The starting design is a 78-residue, three-helix minibinder directed at the anti-sigma F factor of Carboxydothermus. All structures and outcomes here come from computational prediction, and none is measured in an assay.

Target sequence: MKHNYFNLTIPALKENIGLVRIVVAAFAAQKDLTLPDLDDIKVAVSEAVTNSIVHGYGNNPGEIKVNGYFTEEGMYIEVIDFGKGIEREKIREKMVLDPEDEHPGLGFLFMQSLMDRVEIVPMERGTKVILFKRILKDNRTV

Starting design: SRRNLGVTAEQFAAYVMIRIAEVRAGASGEDKIVFGELYDRAAALRDDIRANGTPENDDAYMDQAVDTLRDFLLYQYQ

Predicted starting complex, target first:
């Protein structure tokens, strides 16, 4: 069964956060998602893109790839940068607000509260953030 | 919503306050008023958690803190 998808490559510029949000919202709207679900997706994607611009590239030039696709279970959005990346060995140190607590970053935790699954994949250069939102199947389609 | 975020709702509400304050400092006009109201909502939530928070009700408080940040970001990203 074929599922729809898109691939978007943009400069890592803050003005492109709105462009990404519009593209992802329009893509997601092809499915029967609720307005709260659409809002969650828009916010989570905007956060992921903002992280790539501000923390990945430090507001220096770079590119961001945003890929969207459907599966039988729902929608995936991937946000990919080729910047500094999330410091793999330092993730715990950056995110610890209390020496007795070992927690992931609060921005990542926030995205997890909006989406059904969030995965942060460190790469050789840069970071991939995978966002998934569950979509209930329409049993009338085959 | 059952969330295991690894931080308390009070810590997350404080985080929300910081996120809003940083953007509010550069805002003007109606935006500054809206961010002020959202900041006050986060601060009131943190104060309520300090007075009434328990391990048993932390998830409910966390939902409110998450909702506040989401509302702020939806407004900011428009």
């Amino acid at each position: 069964m074929k599922h729809n998808y898109f691939n978007l490559t943009i400069p890592a510029l803050k003005e492109n956060i709105g462009l990404v949000r519009i593209v992802v919202a329009a893509f997601a709207a092809q499915k029967d998602l609720t307005l709260p679900d659409l809002d969650d997706i828009k916010v989570a994607v905007s956060e992921a893109v903002t992280n790539s611009i501000v923390h990945g590239y430090g507001n220096n030039p770079g590119e961001i790839k945003v890929n969207g696709y459907f599966t039988e279970e729902g929608m995936y959005i991937e946000v990919i940068d080729f910047g500094k990346g999330i410091e793999r060995e330092k993730i715990r140190e950056k995110m610890v607000l209390d020496p007795e607590d070992e927690h992931p970053g609060l921005g990542f935790l926030f995205m997890q509260s909006l989406m059904d699954r969030v995965e942060i994949v460190p790469m050789e250069r840069g970071t991939k953030v995978i966002l998934f939102k569950r979509i209930l199947k329409d049993n009338r389609t085959v | 919503s059952r969330r295991n975020l690894g931080v308390t709702a009070e810590q997350f509400a404080a985080y929300v306050m910081i996120r809003i304050a940083e953007v509010r400092a550069g805002a003007s006009g109606e935006d500054k008023i809206v961010f002020g109201e959202l900041y006050d909502r986060a601060a009131a939530l943190r104060d309520d958690i300090r007075a009434n928070g328990t391990p048993e009700n932390d998830d409910a408080y966390m939902d409110q803190a998450v909702d506040t940040l989401r509302d702020f970001l939806l407004y900011q990203y428009q």

The binder's N-terminal loop lays Arg3, Leu5 and Val7 along the target helix bearing Ser113, Leu109 and Leu106. Binder Phe12 in helix 1 and Val66, Leu69 and Leu73 in helix 3 surround target Phe110. Binder Arg19 and Arg70 form salt bridges with target Glu47 and Asp40, respectively, while Tyr77, at the end of helix 3, reaches target Arg21, Ser46 and Glu47. This design is the first running best, and each variant is built on the running best and compared with it.

## Variant 1

Arg19Asn, Leu73Gly and Tyr77Glu replace three residues that all touch target Glu47. Predicted binding is greatly reduced, and no reliable pose emerges. Removing a positive charge and adding a negative one beside Glu47 is probably unfavorable, as is putting glycine in a helix.

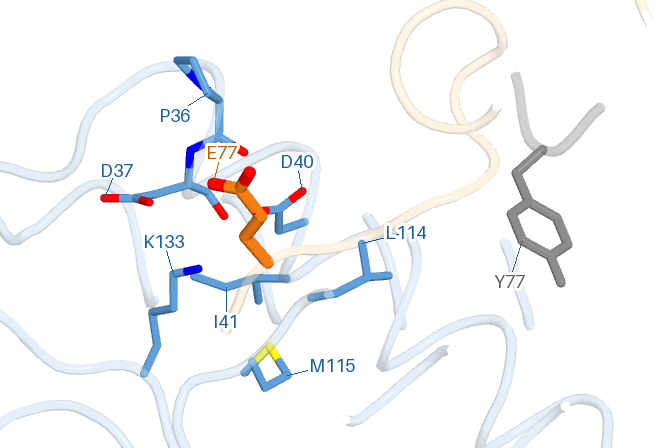
Tyr77Glu laid onto the earlier design's pose, with target residues including Asp40, Ile41 and Leu114; in close-ups the old side chain is gray, the new one orange and the target's residues blue. Only one of the repeated predictions is pictured each time, with dashes for its possible hydrogen bonds; a bond that most other predictions lack is treated as absent in the text.

## Variant 2

Gln11Lys changes a helix 1 residue with no steady target contact, Leu69Tyr one against target Phe110, and Arg70Leu the partner of target Asp40. Predicted binding is essentially unchanged, and the variant is not kept. The binder sits differently, with Tyr69 hydrogen-bonding to target Glu47 and Leu70 against target Asp39, Lys42 and Val43, which may offset the lost salt bridge.

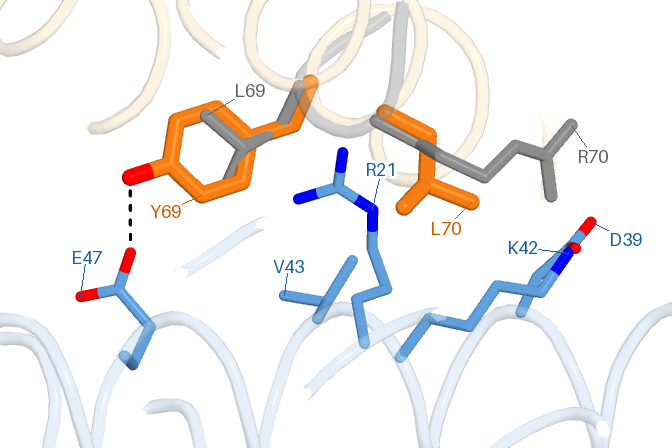
Arg70Leu and Leu69Tyr, with the old binder laid onto the new pose, beside target Asp39, Lys42, Val43 and Glu47.

## Variant 3

Val66Pro and Leu69Gln alter two helix 3 contacts with target Phe110. The pair is predicted to be harmless but is not carried forward. In a shifted pose, Gln69 meets target Phe110 and Leu114 and hydrogen-bonds to Ser113, which Pro66 only grazes. This part of the interface seems able to rearrange.

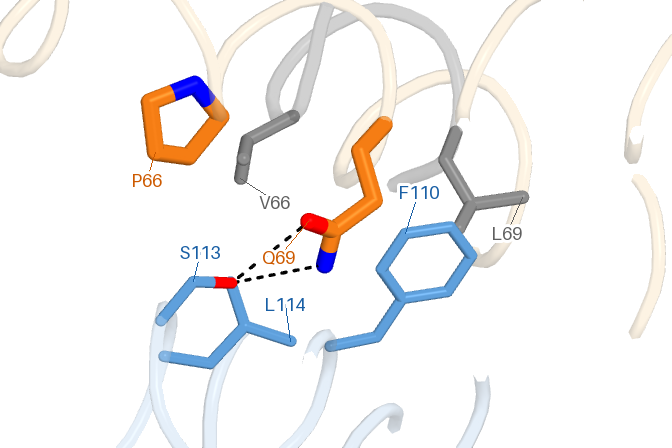
Leu69Gln and Val66Pro with target Phe110, Ser113 and Leu114.

## Variant 4

Tyr15Phe removes the hydroxyl from a helix 1 ring resting on target Leu106, and Arg70Phe replaces the residue touching target Asp40 and Leu114. The combination is expected to hurt, and its pose is uncertain. An uncompensated loss of the salt bridge could be responsible, though neither substitution is isolated.

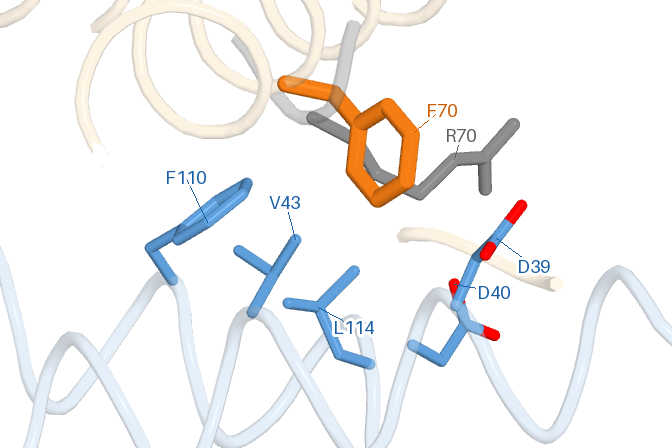
Arg70Phe with target Asp39, Asp40, Val43, Phe110 and Leu114.

## Variant 5

Phe12Leu and Leu73Asn both change neighbors of target Phe110, and Leu73 also touches target Val43 and Glu47. The variant underperforms in silico and cannot be placed with confidence. One smaller side chain and one polar one plausibly cover this hydrophobic patch less well.

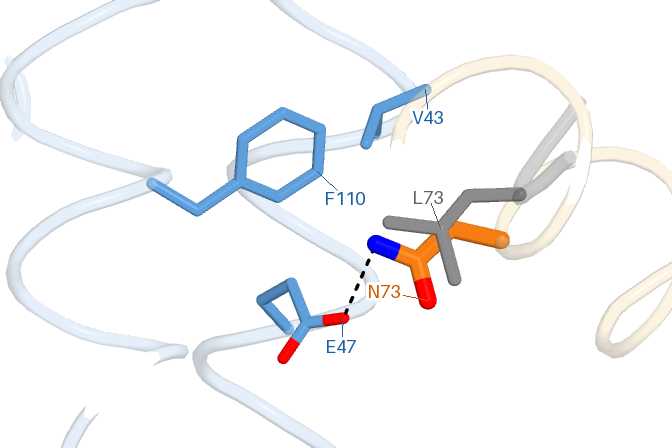
Leu73Asn with target Val43, Glu47 and Phe110.

## Variant 6

Met17Leu in helix 1 and Phe35Tyr and Tyr39Trp in helix 2 change residues with no steady target contact. Predicted binding is improved, and all three enter the running best. The new residues make no steady contact either, so the interface contacts do not explain the gain.

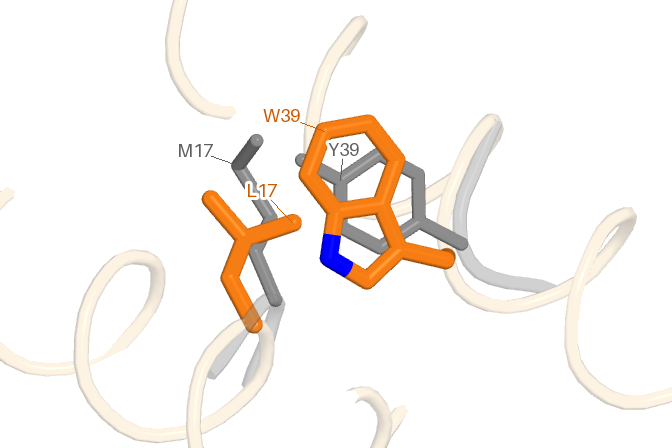
Met17Leu and Tyr39Trp, with no target residue close enough to draw.

## Variant 7

Phe12Leu shrinks a contact with target Phe110. Tyr77Thr replaces a residue that now lies against target Ile17, Arg21 and Ser46 and hydrogen-bonds to Glu47 and Thr50. The pair is predicted to destabilize the complex severely, leaving no dependable pose. Threonine is probably too short to reach all of tyrosine's partners.

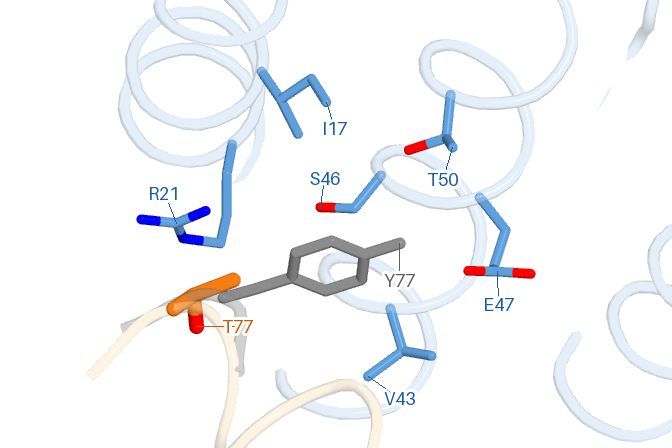
Tyr77Thr laid onto the earlier design's pose, with target Ile17, Arg21, Ser46, Glu47 and Thr50.

## Variant 8

Leu73Tyr enlarges the residue between target Val43, Glu47 and Phe110, and Gln78Lys changes the last residue, which brushes target Arg21. Predicted binding is reduced. Yet Tyr73 keeps those neighbors, adds target Ser46 and hydrogen-bonds to Glu47, while Lys78 stays peripheral. The contacts give no clear reason for the loss.

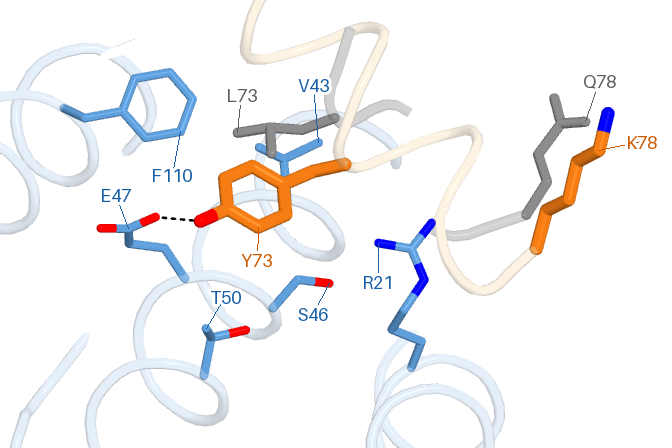
Leu73Tyr and Gln78Lys with target Arg21, Val43, Ser46, Glu47 and Phe110.

## Variant 9

Phe12Trp and Ala14Trp enlarge helix 1 residues that touch target Phe110 and Pro99, respectively. Together they are predicted to be harmful. The pose is unresolved, but two bulky indole rings may keep the helix from seating.

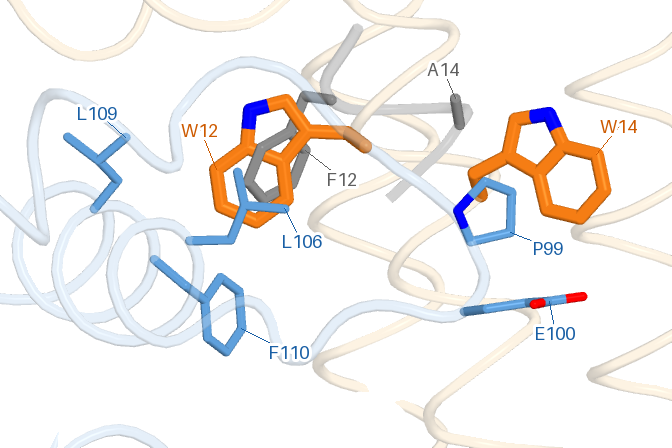
Phe12Trp and Ala14Trp with target Pro99, Glu100, Leu106, Leu109 and Phe110.

## Variant 10

Arg70Tyr removes the charge paired with target Asp40, and Leu74Ala trims a helix 3 contact with target Asp39 and Val43. The variant is expected to hurt binding. Tyr70 hydrogen-bonds to target Asp40 and meets Val43, Phe110 and Leu114, whereas Ala74 loses steady contact. The ring apparently cannot make up for the missing charge and leucine.

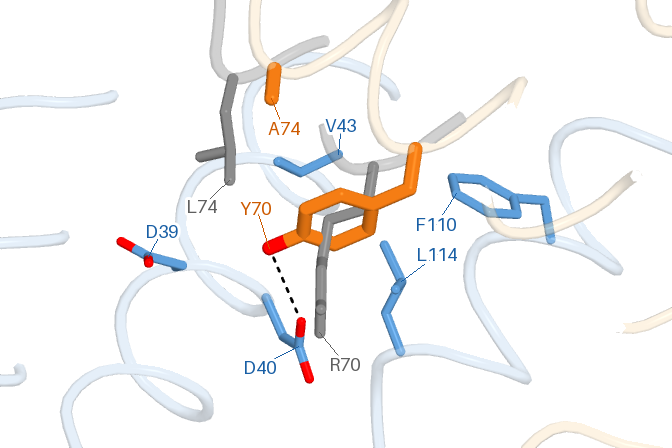
Arg70Tyr and Leu74Ala with target Asp39, Asp40, Val43, Phe110 and Leu114.

## Variant 11

Glu10Leu changes a helix 1 residue with no steady target partner, and Tyr77Arg replaces the ring hydrogen-bonded to target Glu47 and Thr50. Predicted binding falls sharply, with no trustworthy pose. Although arginine could pair with glutamate, this site seems to favor tyrosine's shape and hydroxyl.

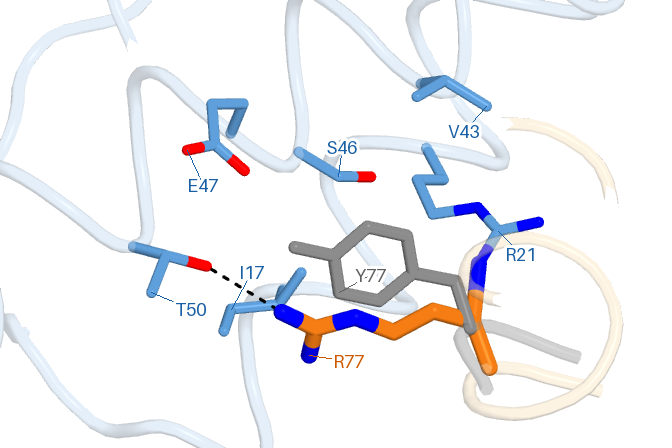
Tyr77Arg with target Ile17, Arg21, Ser46, Glu47 and Thr50.

## Variant 12

Leu5Tyr enlarges the loop residue on target Leu109. Tyr15Phe alters a ring that now touches target His103 and Leu106 and hydrogen-bonds to the Gly107 backbone. The pair is predicted to stabilize the complex greatly and joins the running best.

The pose shifts, placing Phe15 among target Leu97, Leu106, Leu109 and Phe110. Tyr5 spans target Leu109, Gln112 and Ser113, hydrogen-bonding to the Ser113 backbone. Binder Phe12 gains target Leu109 and Ser113, and binder Val16 reaches target Phe110, although binder Val7 and Val66 lose contacts. Binder Glu22 also moves away from the like charge of target Glu102. Without its hydroxyl, the ring at position 15 may settle more readily among nonpolar side chains.

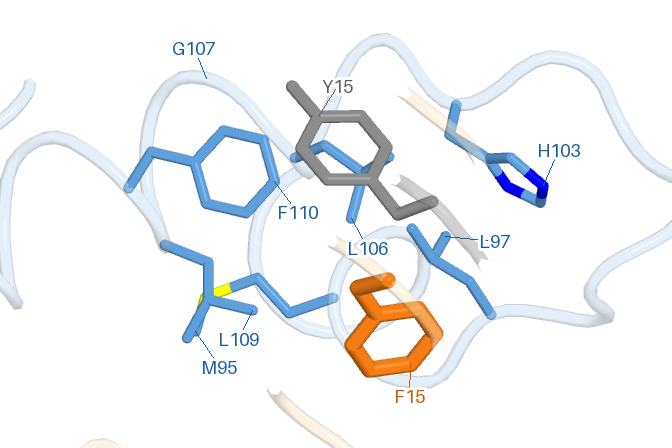
Tyr15Phe with target Leu97, His103, Leu106, Gly107, Leu109 and Phe110.

## Variant 13

Leu69Gln changes a contact with target Phe110, Leu73Ile one with target Val43 and Glu47, and Tyr77Phe deletes the hydroxyl facing target Glu47 and Thr50. The variant underperforms badly in silico and has no well-defined pose. Lost hydrogen bonds are a likely cause, though the other two substitutions may contribute.

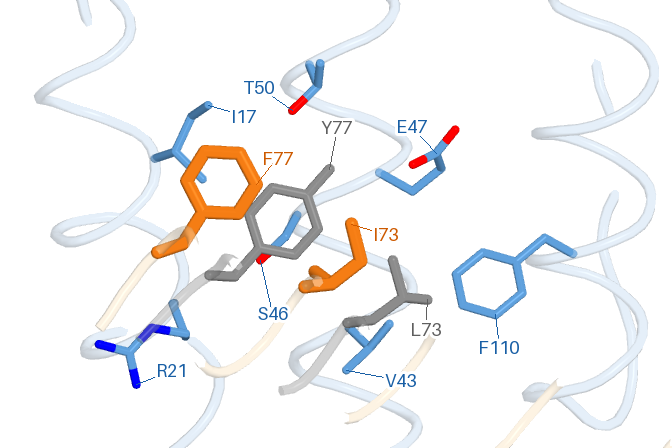
Tyr77Phe and Leu73Ile with target Val43, Ser46, Glu47, Thr50 and Phe110.

## Variant 14

Tyr5Leu restores the original residue beside target Leu109, Gln112 and Ser113, and Ile18Leu changes a helix 1 contact with target Pro99 and His103. The pair is predicted to be helpful and is carried forward. Leu5 keeps all three neighbors, binder Arg3 now hydrogen-bonds to the target Ser113 backbone, and Leu18 only skims target Leu97. Tyr5 thus looks dispensable, which suggests, without isolating it, that Phe15 matters more in variant 12.

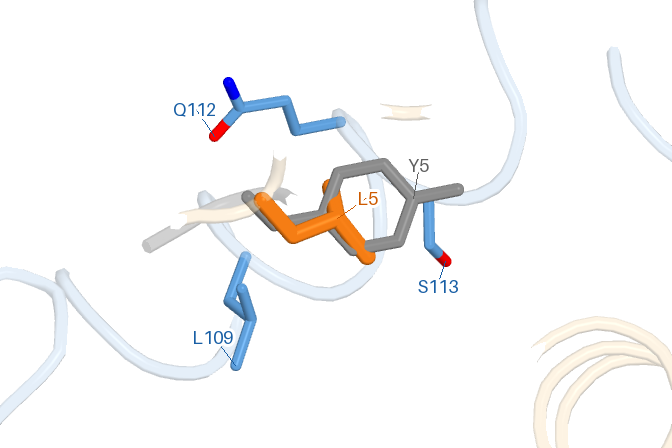
Tyr5Leu with target Leu109, Gln112 and Ser113.

## Variant 15

Asn4Leu changes a loop residue with no steady target contact, Leu18Ile reverts the one near target Leu97, and Leu69Gly removes a side chain from target Phe110. The set is expected to hurt greatly. Leu4 and Gly69 make no steady contact, Ile18 grazes target Pro99, and binder Phe15 loses target Leu97. Glycine may both leave a gap and loosen helix 3.

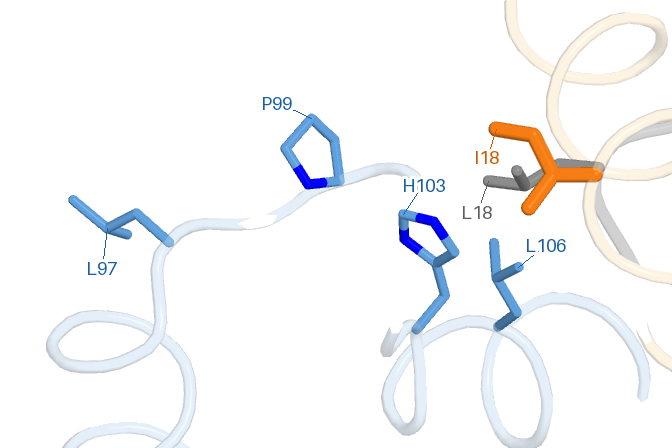
Leu18Ile with target Leu97, Pro99, His103 and Leu106.

## Variant 16

Leu5Val shortens the contact with target Leu109, Gln112 and Ser113, while Arg19Ile and Arg70His replace the partners of target Glu47 and Asp40. Predicted binding is much reduced, and the binder's placement is uncertain. Losing both salt bridges at once is a plausible reason.

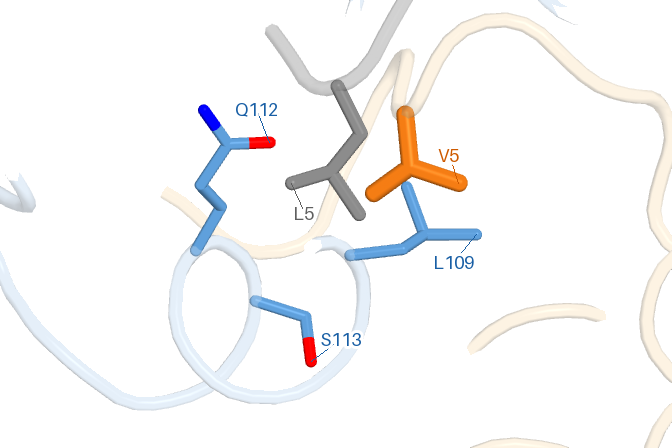
Leu5Val with target Leu109, Gln112 and Ser113.

## Variant 17

Arg19Tyr and Leu69Phe put rings at two positions touching target Phe110, the first also salt-bridged to target Glu47. They are predicted to destabilize the complex strongly. Both rings meet target Phe110, with Tyr19 hydrogen-bonding to target Glu47 and Phe69 reaching target Leu114. A neutral hydrogen bond may be a poor replacement for the charge pair, or the rings may crowd the site.

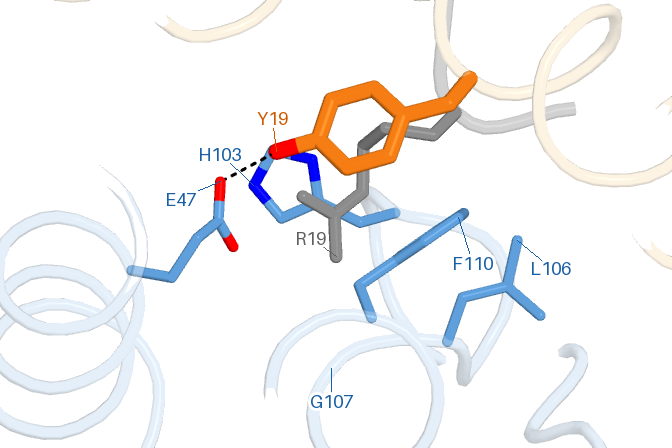
Arg19Tyr with target Glu47, His103, Leu106, Gly107 and Phe110.

## Variant 18

Leu5Gln makes the loop's contact with target Leu109 polar, Arg70Gln neutralizes the partner of target Asp40, and Leu73Met changes a contact with target Val43. In silico, the variant underperforms by a wide margin. Gln70 still hydrogen-bonds to target Asp40 and Met73 touches target Val43 and Glu47, but Gln5 disengages and binder Arg3 loses target Ser113. The loop probably depends on a hydrophobic anchor.

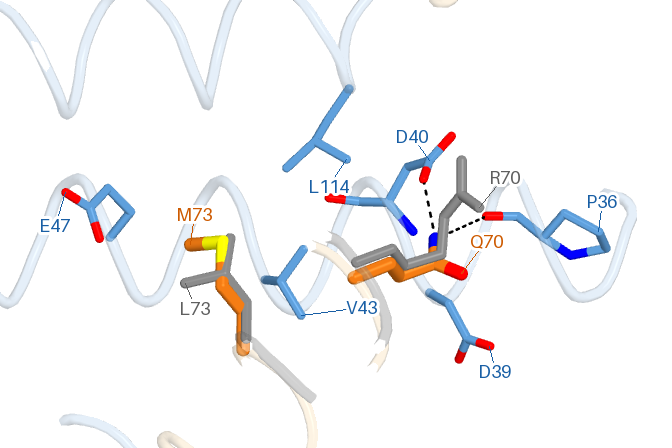
Arg70Gln and Leu73Met with target Asp39, Asp40, Val43 and Glu47.

## Variant 19

Leu5Ile reshapes the loop's contact with target Leu109, Arg70Lys swaps the charged group facing target Asp40, and Leu74Lys replaces a contact with target Asp39 and Val43. The combination is predicted to be very harmful. Ile5 keeps its neighbors, and Lys70 and Lys74 form salt bridges with target Asp40 and Asp39. Lost nonpolar cover of target Val43 may matter, but the contacts do not fully explain so large a drop.

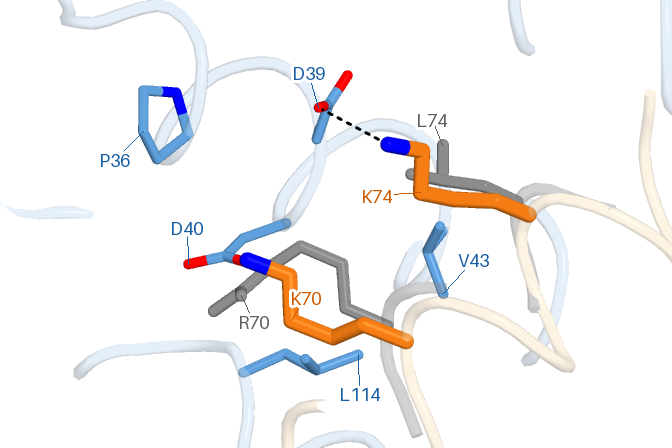
Arg70Lys and Leu74Lys with target Asp39, Asp40, Val43 and Leu114.

## The final design

The overall best is variant 14, with predicted binding greatly improved over the start. It carries Tyr15Phe, Met17Leu, Ile18Leu, Phe35Tyr and Tyr39Trp, and its interface is modelled with confidence.

Final design: SRRNLGVTAEQFAAFVLLRIAEVRAGASGEDKIVYGELWDRAAALRDDIRANGTPENDDAYMDQAVDTLRDFLLYQYQ

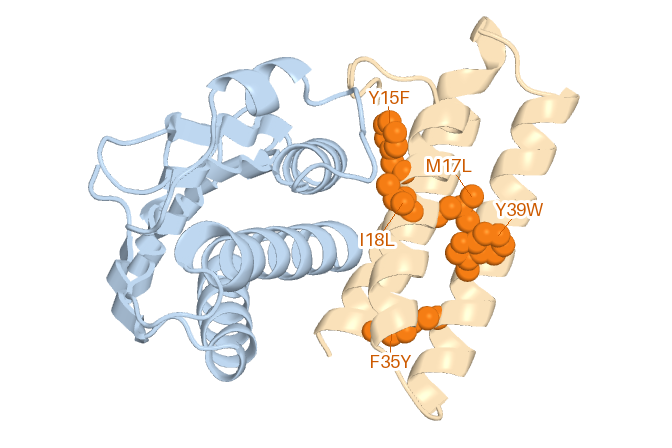
The whole final complex, with the target pale blue, the binder pale orange and side chains that differ from the start as orange spheres.

## What the target wants

The predictions favor nonpolar cover over target Leu106, Leu109 and Phe110, supplied by binder Phe12, Phe15, Val16 and Leu69. Binder Leu5 anchors the loop, where tyrosine also fits, and Leu73 and Leu74 cover target Val43. Around this core, the predictions favor arginines at binder positions 19 and 70, facing target Glu47 and Asp40, and tyrosine at 77, hydrogen-bonded to target Glu47 and Thr50. Every variant replacing Tyr77 fares far worse in silico.

Because substitutions always come in groups, these single-position preferences are inferences. The predictions argue against glycine in helix 3, resizing binder Phe12, replacing Arg19, Leu73 or Leu74, and putting glutamine or a β-branched residue at position 5. Binder positions 66 and 69 tolerate some change, whereas losing Arg70 is tolerated only in a different pose. Added contacts alone do not ensure better predicted binding, and changes away from the interface can improve it.